Biochemist: A tryptophan sits in a loop at this site, beside a proline and near a pair of methionines. What protein is it, and what binder do we start from?

Structural biologist: The target is a copper-binding protein from Casimicrobium huifangae, possibly just one domain of it, and the binder is a nanobody. No binder here has been made or assayed, so all structures and binding effects are predictions.

Biochemist: I have the target as: MKLKNISPLLLALLTAAALISNSHAADDAKVADKSGKAIVSHTAIGVVKKLDAKSGSVVLAHEPVKSIDWPSMTMAFKVKNPTLFDKLTEGKKIEFVFTQQGRDYVVEAVK

The starting nanobody is: DVQLVESGGGLVQPGGSLRLSCAASESISSFDLMAWYRQGPGEQRELVAVIQNGITLYYADSVKGRFTISRDNAKNMVYLLMSNLRPEDTAVYYCNRLGGEPWGQGTQVTVSS

Predicted structure:
Amino acid sequence: MKLKNISPLLLALLTAAALISNSHAADDAKVADKSGKAIVSHTAIGVVKKLDAKSGSVVLAHEPVKSIDWPSMTMAFKVKNPTLFDKLTEGKKIEFVFTQQGRDYVVEAVK
Amino acid sequence: DVQLVESGGGLVQPGGSLRLSCAASESISSFDLMAWYRQGPGEQRELVAVIQNGITLYYADSVKGRFTISRDNAKNMVYLLMSNLRPEDTAVYYCNRLGGEPWGQGTQVTVSS
């Protein structure tokens, strides 16, 4: 019966930070899925350099991402949720959450 | 598992140039971020350069303006062009996807003054 209290959208938003950080408190937030595989999210700070809403791509000049030992880079991310486009204004410094989904790096949230 | 074979290293005088090559056993178009690393004597492995498709994302400060990373997805190759080499560039050079494992054997670059 436990599987019925979780919606796919609510699970992705709710568990990025809160539940898993309570148990093991590190730089990473983890969410278990049905298969037991963890989806790791990362928080970063960066300046929006270019948004291509038509292709769902954003170029971010981000500061180092300590959780995965990334240096500062200007790189492309995917944006699959179009409601985020309004928060990705060129020139704006943002704090954002991303995950690796296959070979893509996907922005999940803008804070 | 992806196997990575680095080549093109050698002994070179300071100020010289080398081009390193990385051949992958699988298509590198499957990996968004490809990188070169190096490990000098008694040192930890250091990230040198990162490329996303055809766009360079990162160079270590010690190599900026001297090294160029590139990739050719059709030939399944990643390259590191090194110019104006210094003794401090002496290291075993490795390619990989960014943050990836396992490592190849690397290719030795020795810059002797």

How do they meet?

Structural biologist: Numbering runs sequentially along each chain, without an antibody scheme. The nanobody's L33, in CDR1, rests against target W70, M75 and Y105, and L98 in CDR3 also meets W70. Its framework L47 and CDR2 residues V50, L57 and Y58 cover target P71, M73 and M75, while its Q52 hydrogen-bonds to the backbone of target A76. Each candidate is compared with the parent sequence, the best design so far, which changes only when a candidate beats it.

Biochemist: What does S30L/D32W/L33Y do in CDR1?

Structural biologist: It is predicted to weaken binding. S30 and D32 only graze target R103, with D32 also near Y105, while L33 lies in the hydrophobic patch. The candidate has no reliable pose, so crowding by these larger side chains is only a guess.

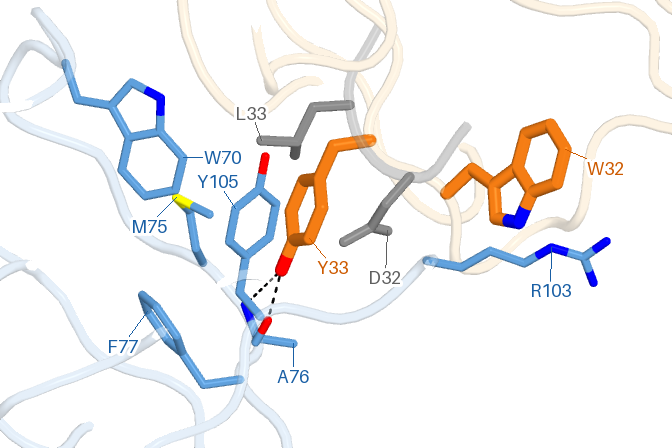
Binder L33Y and D32W near target W70, M75, R103 and Y105, with old side chains gray, new ones orange and target residues blue. Dashes in these pictures mark polar contacts in a single prediction; a bond that most other predictions lack is treated as absent in the text.

Biochemist: And L33F alone?

Structural biologist: Predicted binding is essentially unchanged. The phenylalanine keeps target M75 and Y105 but loses W70. The nanobody shifts, its L57 leaves target M73, and its L98 gains packing and a backbone hydrogen bond with Y105. Those gains may offset the losses. L33 stays.

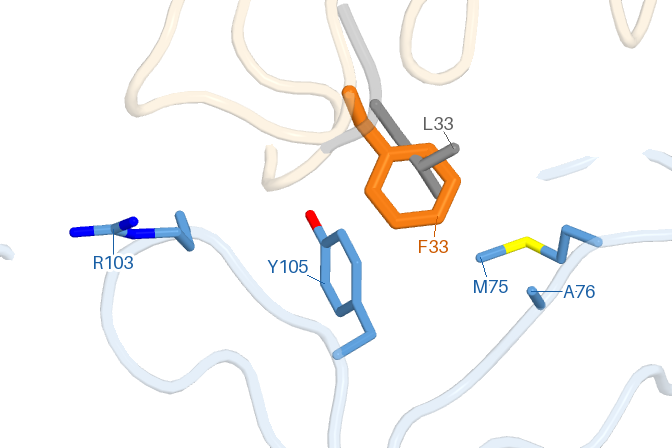
L33F near target M75 and Y105, with the old binder laid onto the new pose.

Biochemist: What about Y58L, in CDR2?

Structural biologist: Affinity is expected to stay about the same. The tyrosine lies against target P71 and M73, whereas leucine only brushes P71 and S72. In the shifted pose, binder N53 hydrogen-bonds to target R103, which may compensate.

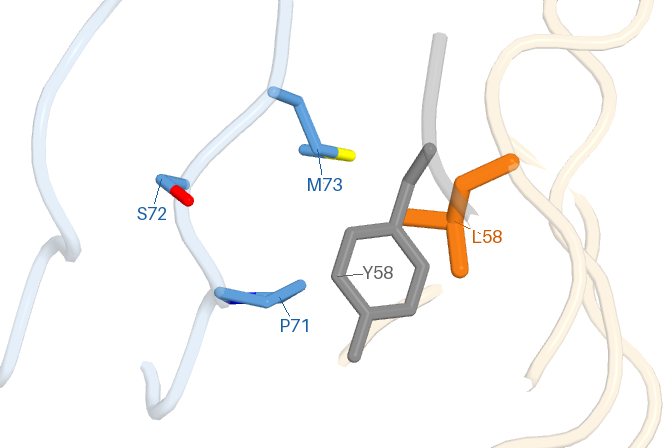
Y58L beside target P71, S72 and M73.

Biochemist: How does S29A/D32T/Y58F fare?

Structural biologist: Again, predicted binding hardly changes. The pose moves, and A29 gives up the serine's faint contact with target R103. T32 hydrogen-bonds to the R103 backbone and leans on target Y105, while F58 keeps P71 but loses M73. We still have the starting sequence as parent.

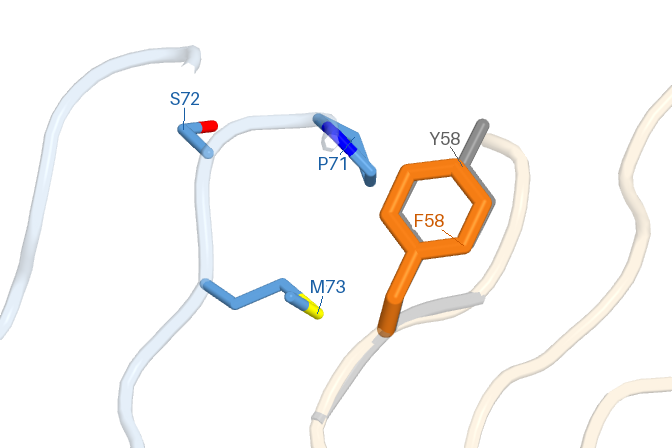
Y58F near target P71 and M73, with the old binder laid onto the new pose.

Biochemist: And S29D/Q52R/L57F?

Structural biologist: That is predicted to destabilize the complex greatly. It replaces the glutamine bonded to target A76, the leucine lying on M73 and M75, and a serine at the edge of R103. No trustworthy pose emerges, so I can't say which mutation matters.

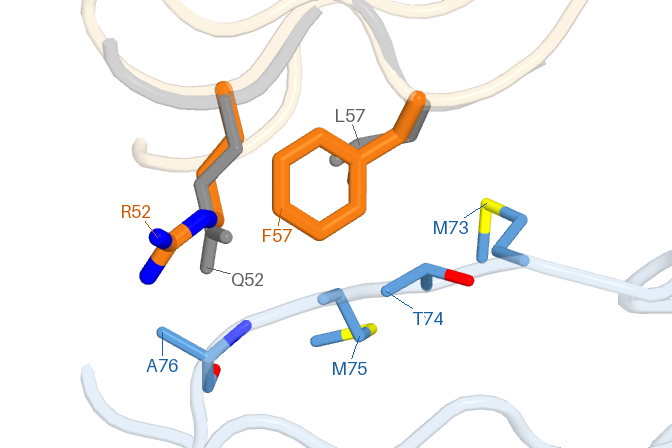
L57F and Q52R near target M73, M75 and A76, with the variant laid onto the earlier design's pose.

Biochemist: What happens with S30K?

Structural biologist: Predicted binding is improved, and this becomes the parent sequence. The pose shifts, but the lysine merely skims target R103, as the serine does, so the contacts don't explain the gain.

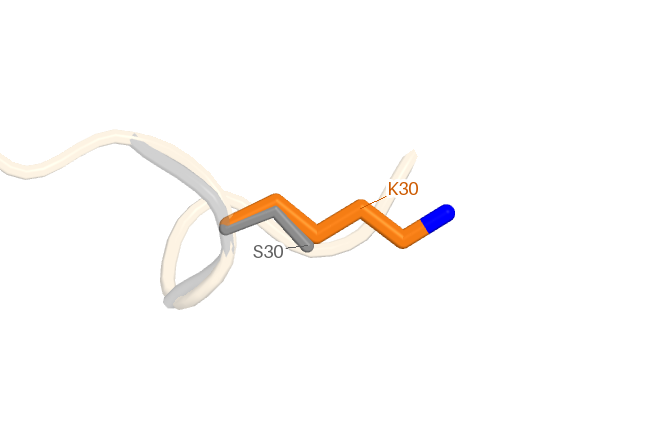
S30K, with the old binder laid onto the new pose and no target residue close enough to draw.

Biochemist: What about its neighbour, with F31N?

Structural biologist: It is expected to reduce affinity sharply. F31 has only a glancing contact with target R103 in this parent, and the candidate cannot be placed with confidence. The ring might support the shape of CDR1, but that is speculation.

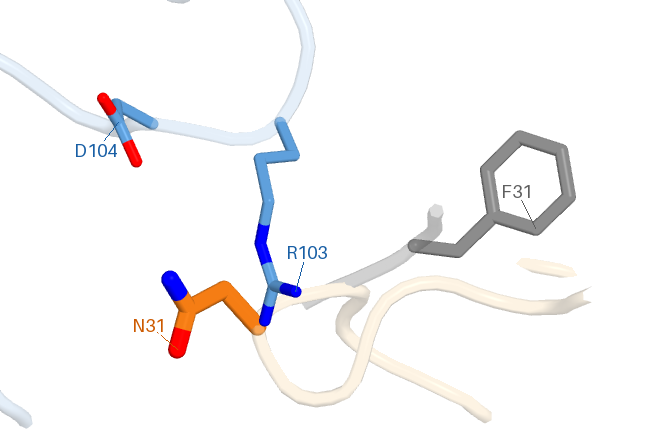
F31N near target R103 and D104, with the variant laid onto the earlier design's pose.

Biochemist: K30R/Y58M/L98V touches every CDR. What is the result?

Structural biologist: Predicted binding is much reduced. K30 is peripheral, but Y58 covers target P71 and M73, and L98 meets W70. Trimming both could loosen the hydrophobic contact, though the pose is too uncertain to show it.

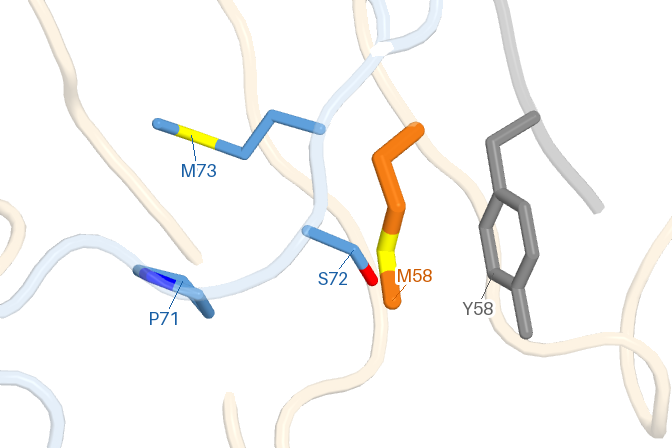
Y58M beside target P71, S72 and M73.

Biochemist: And Y58E?

Structural biologist: The mutation is predicted to weaken binding. Glutamate leaves target P71 and only just reaches M73 and T74, although binder D32 settles against target Y105 as the pose moves. Since leucine is tolerated here in the starting design, I suspect that a charge suits this nonpolar surface poorly.

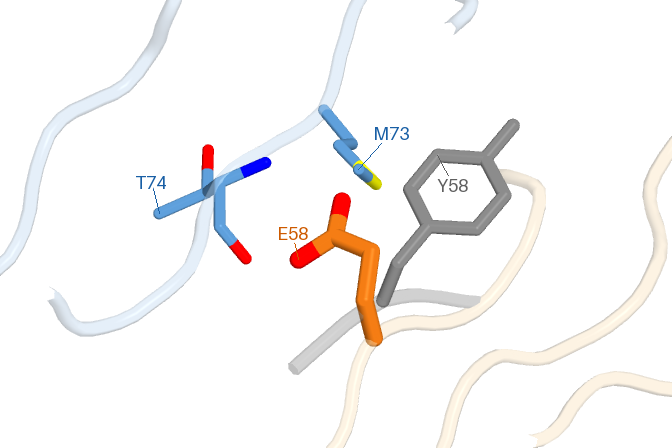
Y58E near target M73 and T74, with the old binder laid onto the new pose.

Biochemist: What does K30I/N53G/G99N do?

Structural biologist: It is predicted to stabilize the complex substantially, and it becomes the parent sequence. In CDR3, N99 hydrogen-bonds to target W70, where glycine has no lasting contact. I30 and G53 lose their predecessors' light touch on target R103. The pose shifts, bringing binder F31 onto target S57 and A76, and the binder's backbone hydrogen bond to R103 passes from S29 to S27. The new bond to W70 is an attractive explanation, but the mutations arrive together, so none can take the credit alone.

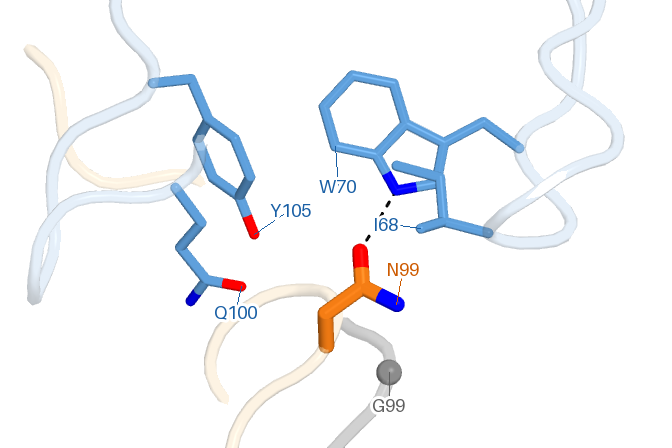
G99N among target I68, W70, Q100 and Y105.

Biochemist: How does L33F behave in this parent?

Structural biologist: Here it is expected to reduce affinity greatly. As before, the ring keeps target M75 and Y105 and loses W70. Now the S27 bond to target R103 also goes, along with F31's contacts with target S57 and A76. A mutation that is neutral in one background can apparently be costly once the loop has more to lose.

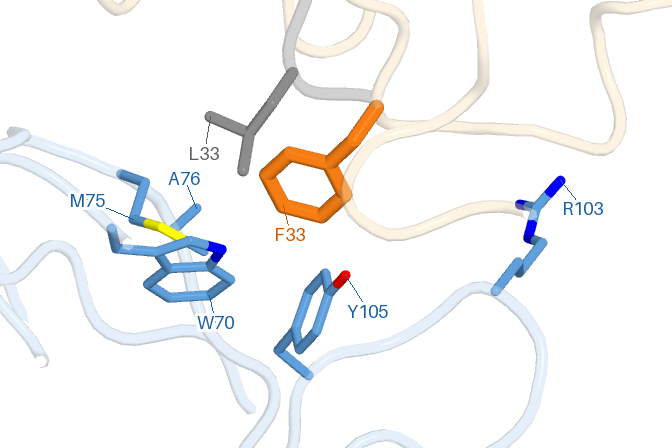
L33F near target W70, M75 and Y105.

Biochemist: L57I only moves a methyl group. Does that matter?

Structural biologist: Yes, predicted binding is reduced. Leucine lies across target M73 and M75, but isoleucine makes no persistent contact. The pose changes and binder L33 loses target W70, though N99 picks up I68. Branching nearer the backbone seems to fit these methionines less well.

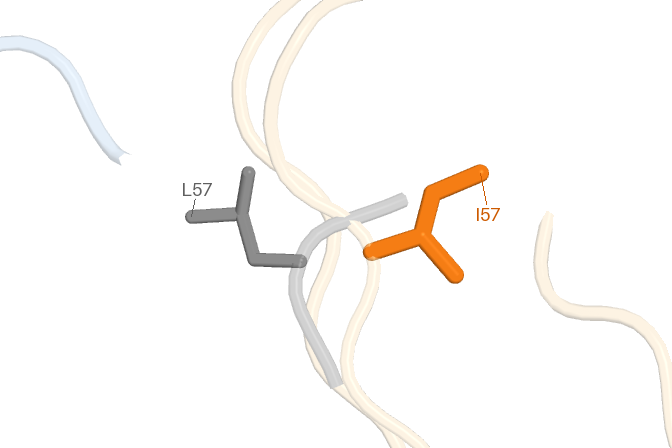
L57I, with the old binder laid onto the new pose and no target residue close enough to draw.

Biochemist: What about G53N/L98G/E101G?

Structural biologist: Together they are predicted to destabilize the complex severely. Positions 53 and 101 make no stable target contact before or after. L98 nestles against target W70 and M73, with a backbone hydrogen bond to Y105, whereas glycine offers only a backbone bond to W70. Binder N99 swaps W70 for target Q100, and binder R97 gains a backbone bond to Y105 but brings its positive charge near R103. Losing the leucine is the likeliest cause, though it isn't isolated.

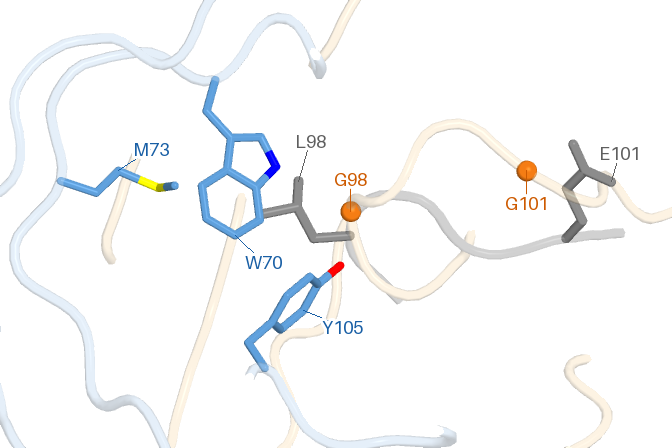
L98G and E101G with target W70, M73 and Y105.

Biochemist: And S27L/F31Y/D32E, back in CDR1?

Structural biologist: This candidate is predicted to weaken binding. L27 keeps the bond to target R103, which uses its backbone. Y31 retains target A76 and K78 but loses S57, and E32 merely rests on R103 where D32 forms a salt bridge. Binder R97 also leaves R103, and L98 loses its bond to target Y105. Even conservative swaps may upset this geometry.

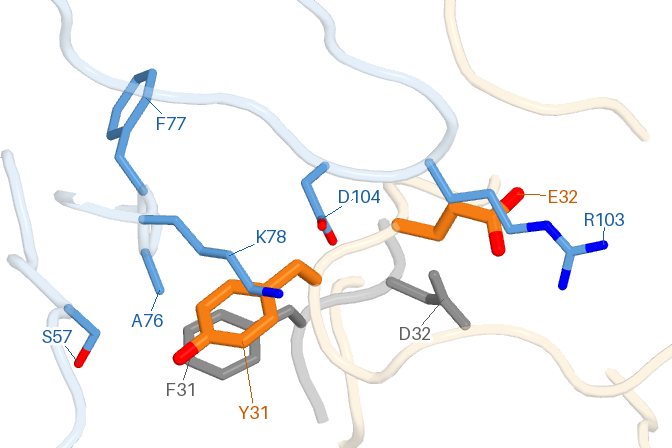
F31Y and D32E near target S57, A76, K78 and R103.

Biochemist: What does L33M do?

Structural biologist: Predicted binding is heavily reduced, even though methionine reaches the same target W70, M75 and Y105. Binder V50 loses target M73, R97 approaches the like charge of R103, and N99 gains I68. The side chain's greater flexibility may cost something, but the contacts hardly explain so large a drop.

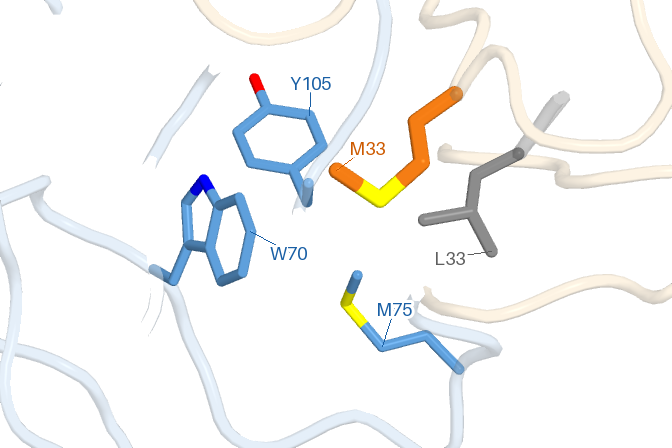
L33M against target W70, M75 and Y105.

Biochemist: And F31D?

Structural biologist: Expected affinity is much reduced. The aspartate forms a salt bridge with target K78, but gives up the ring's packing on S57, A76 and K78. The pose shifts and binder L98 loses target M73. An exposed ion pair, competing with water, probably cannot replace that nonpolar contact.

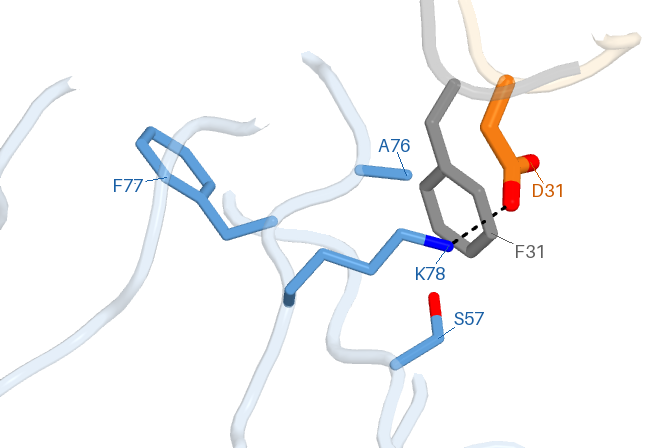
F31D near target S57, A76 and K78.

Biochemist: How does F31Y/L33P/N99G fare?

Structural biologist: It is predicted to weaken binding greatly. Of the earlier contacts, Y31 keeps only target K78 and P33 only Y105, while G99 cannot make the asparagine's bond to W70. Proline may also distort the backbone. Any of these could contribute.

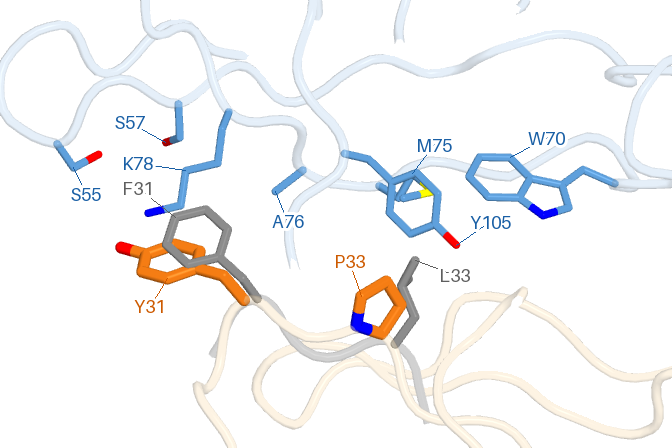
F31Y and L33P near target S57, W70, M75, A76, K78 and Y105.

Biochemist: What about Y58K?

Structural biologist: The complex is predicted to be strongly destabilized. Lysine still lies against target P71 but loses M73. Leucine and phenylalanine lose that contact too, in candidates with little predicted change, so charge is the likelier problem, as with glutamate.

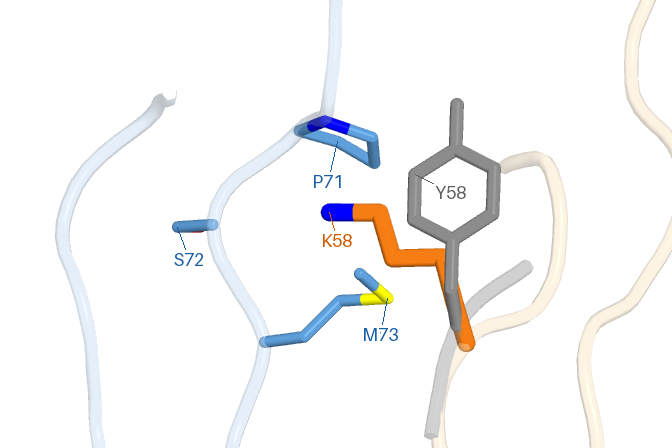
Y58K beside target P71, S72 and M73.

Biochemist: And F31R?

Structural biologist: That is expected to reduce affinity steeply. Arginine abandons target S57 and A76 and only skirts K78 and D104. Binder L33 loses target W70, Q52 stops packing on A76, and R97 trades packing on R103 for an unfavorable approach of like charges. With asparagine and aspartate also faring poorly, this position seems to need a hydrophobic ring.

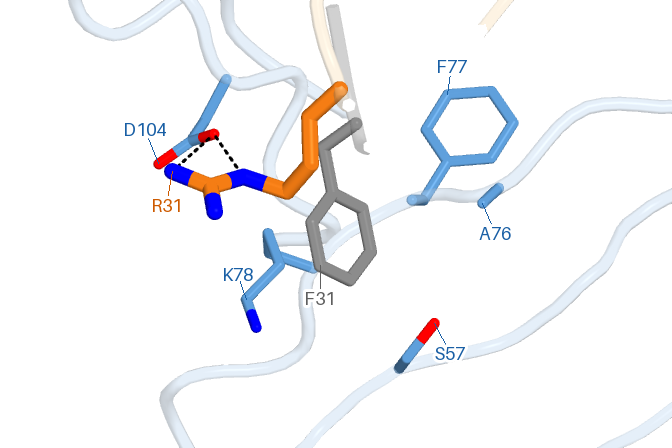
F31R near target S57, A76, K78 and D104.

Biochemist: Which design comes out best overall?

Structural biologist: The one carrying S30I/N53G/G99N relative to the start. It is predicted to bind far more strongly, though its modelled interface is only moderately certain.

Its sequence is: DVQLVESGGGLVQPGGSLRLSCAASESISIFDLMAWYRQGPGEQRELVAVIQGGITLYYADSVKGRFTISRDNAKNMVYLLMSNLRPEDTAVYYCNRLNGEPWGQGTQVTVSS

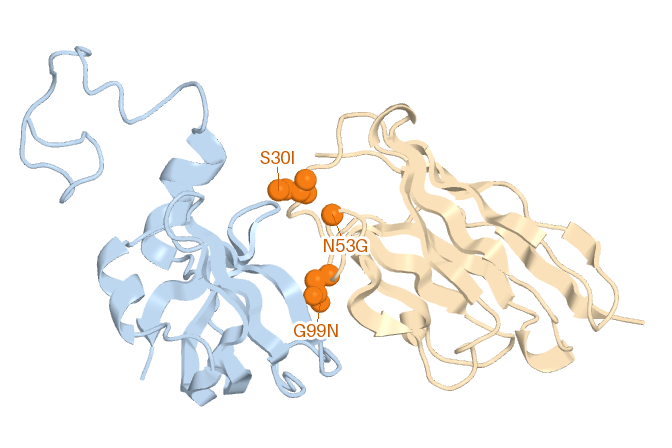
The whole final complex, with the target pale blue, the binder pale orange and side chains that differ from the start as orange spheres.

Biochemist: So what does this target want from a binder?

Structural biologist: The predictions favor closely fitted hydrophobic side chains over target W70, P71, M73, M75 and Y105. That means leucines at binder positions 33, 57 and probably 98, supported by L47 and V50, and an uncharged residue such as tyrosine at 58. They also favor phenylalanine at 31, against target S57, A76 and K78.

Around that core, the best model has binder N99 hydrogen-bonding to target W70 and Q52 to the backbone of A76. Target R103 is held by salt bridges from binder E26 and D32 and a backbone bond from S27. Those polar contacts are less certain as requirements, since none is changed on its own.

The predictions argue against charges at 31 or 58, against replacing F31 with a small polar residue, and against assuming that a similar hydrophobic side chain can stand in for leucine at 33 or 57.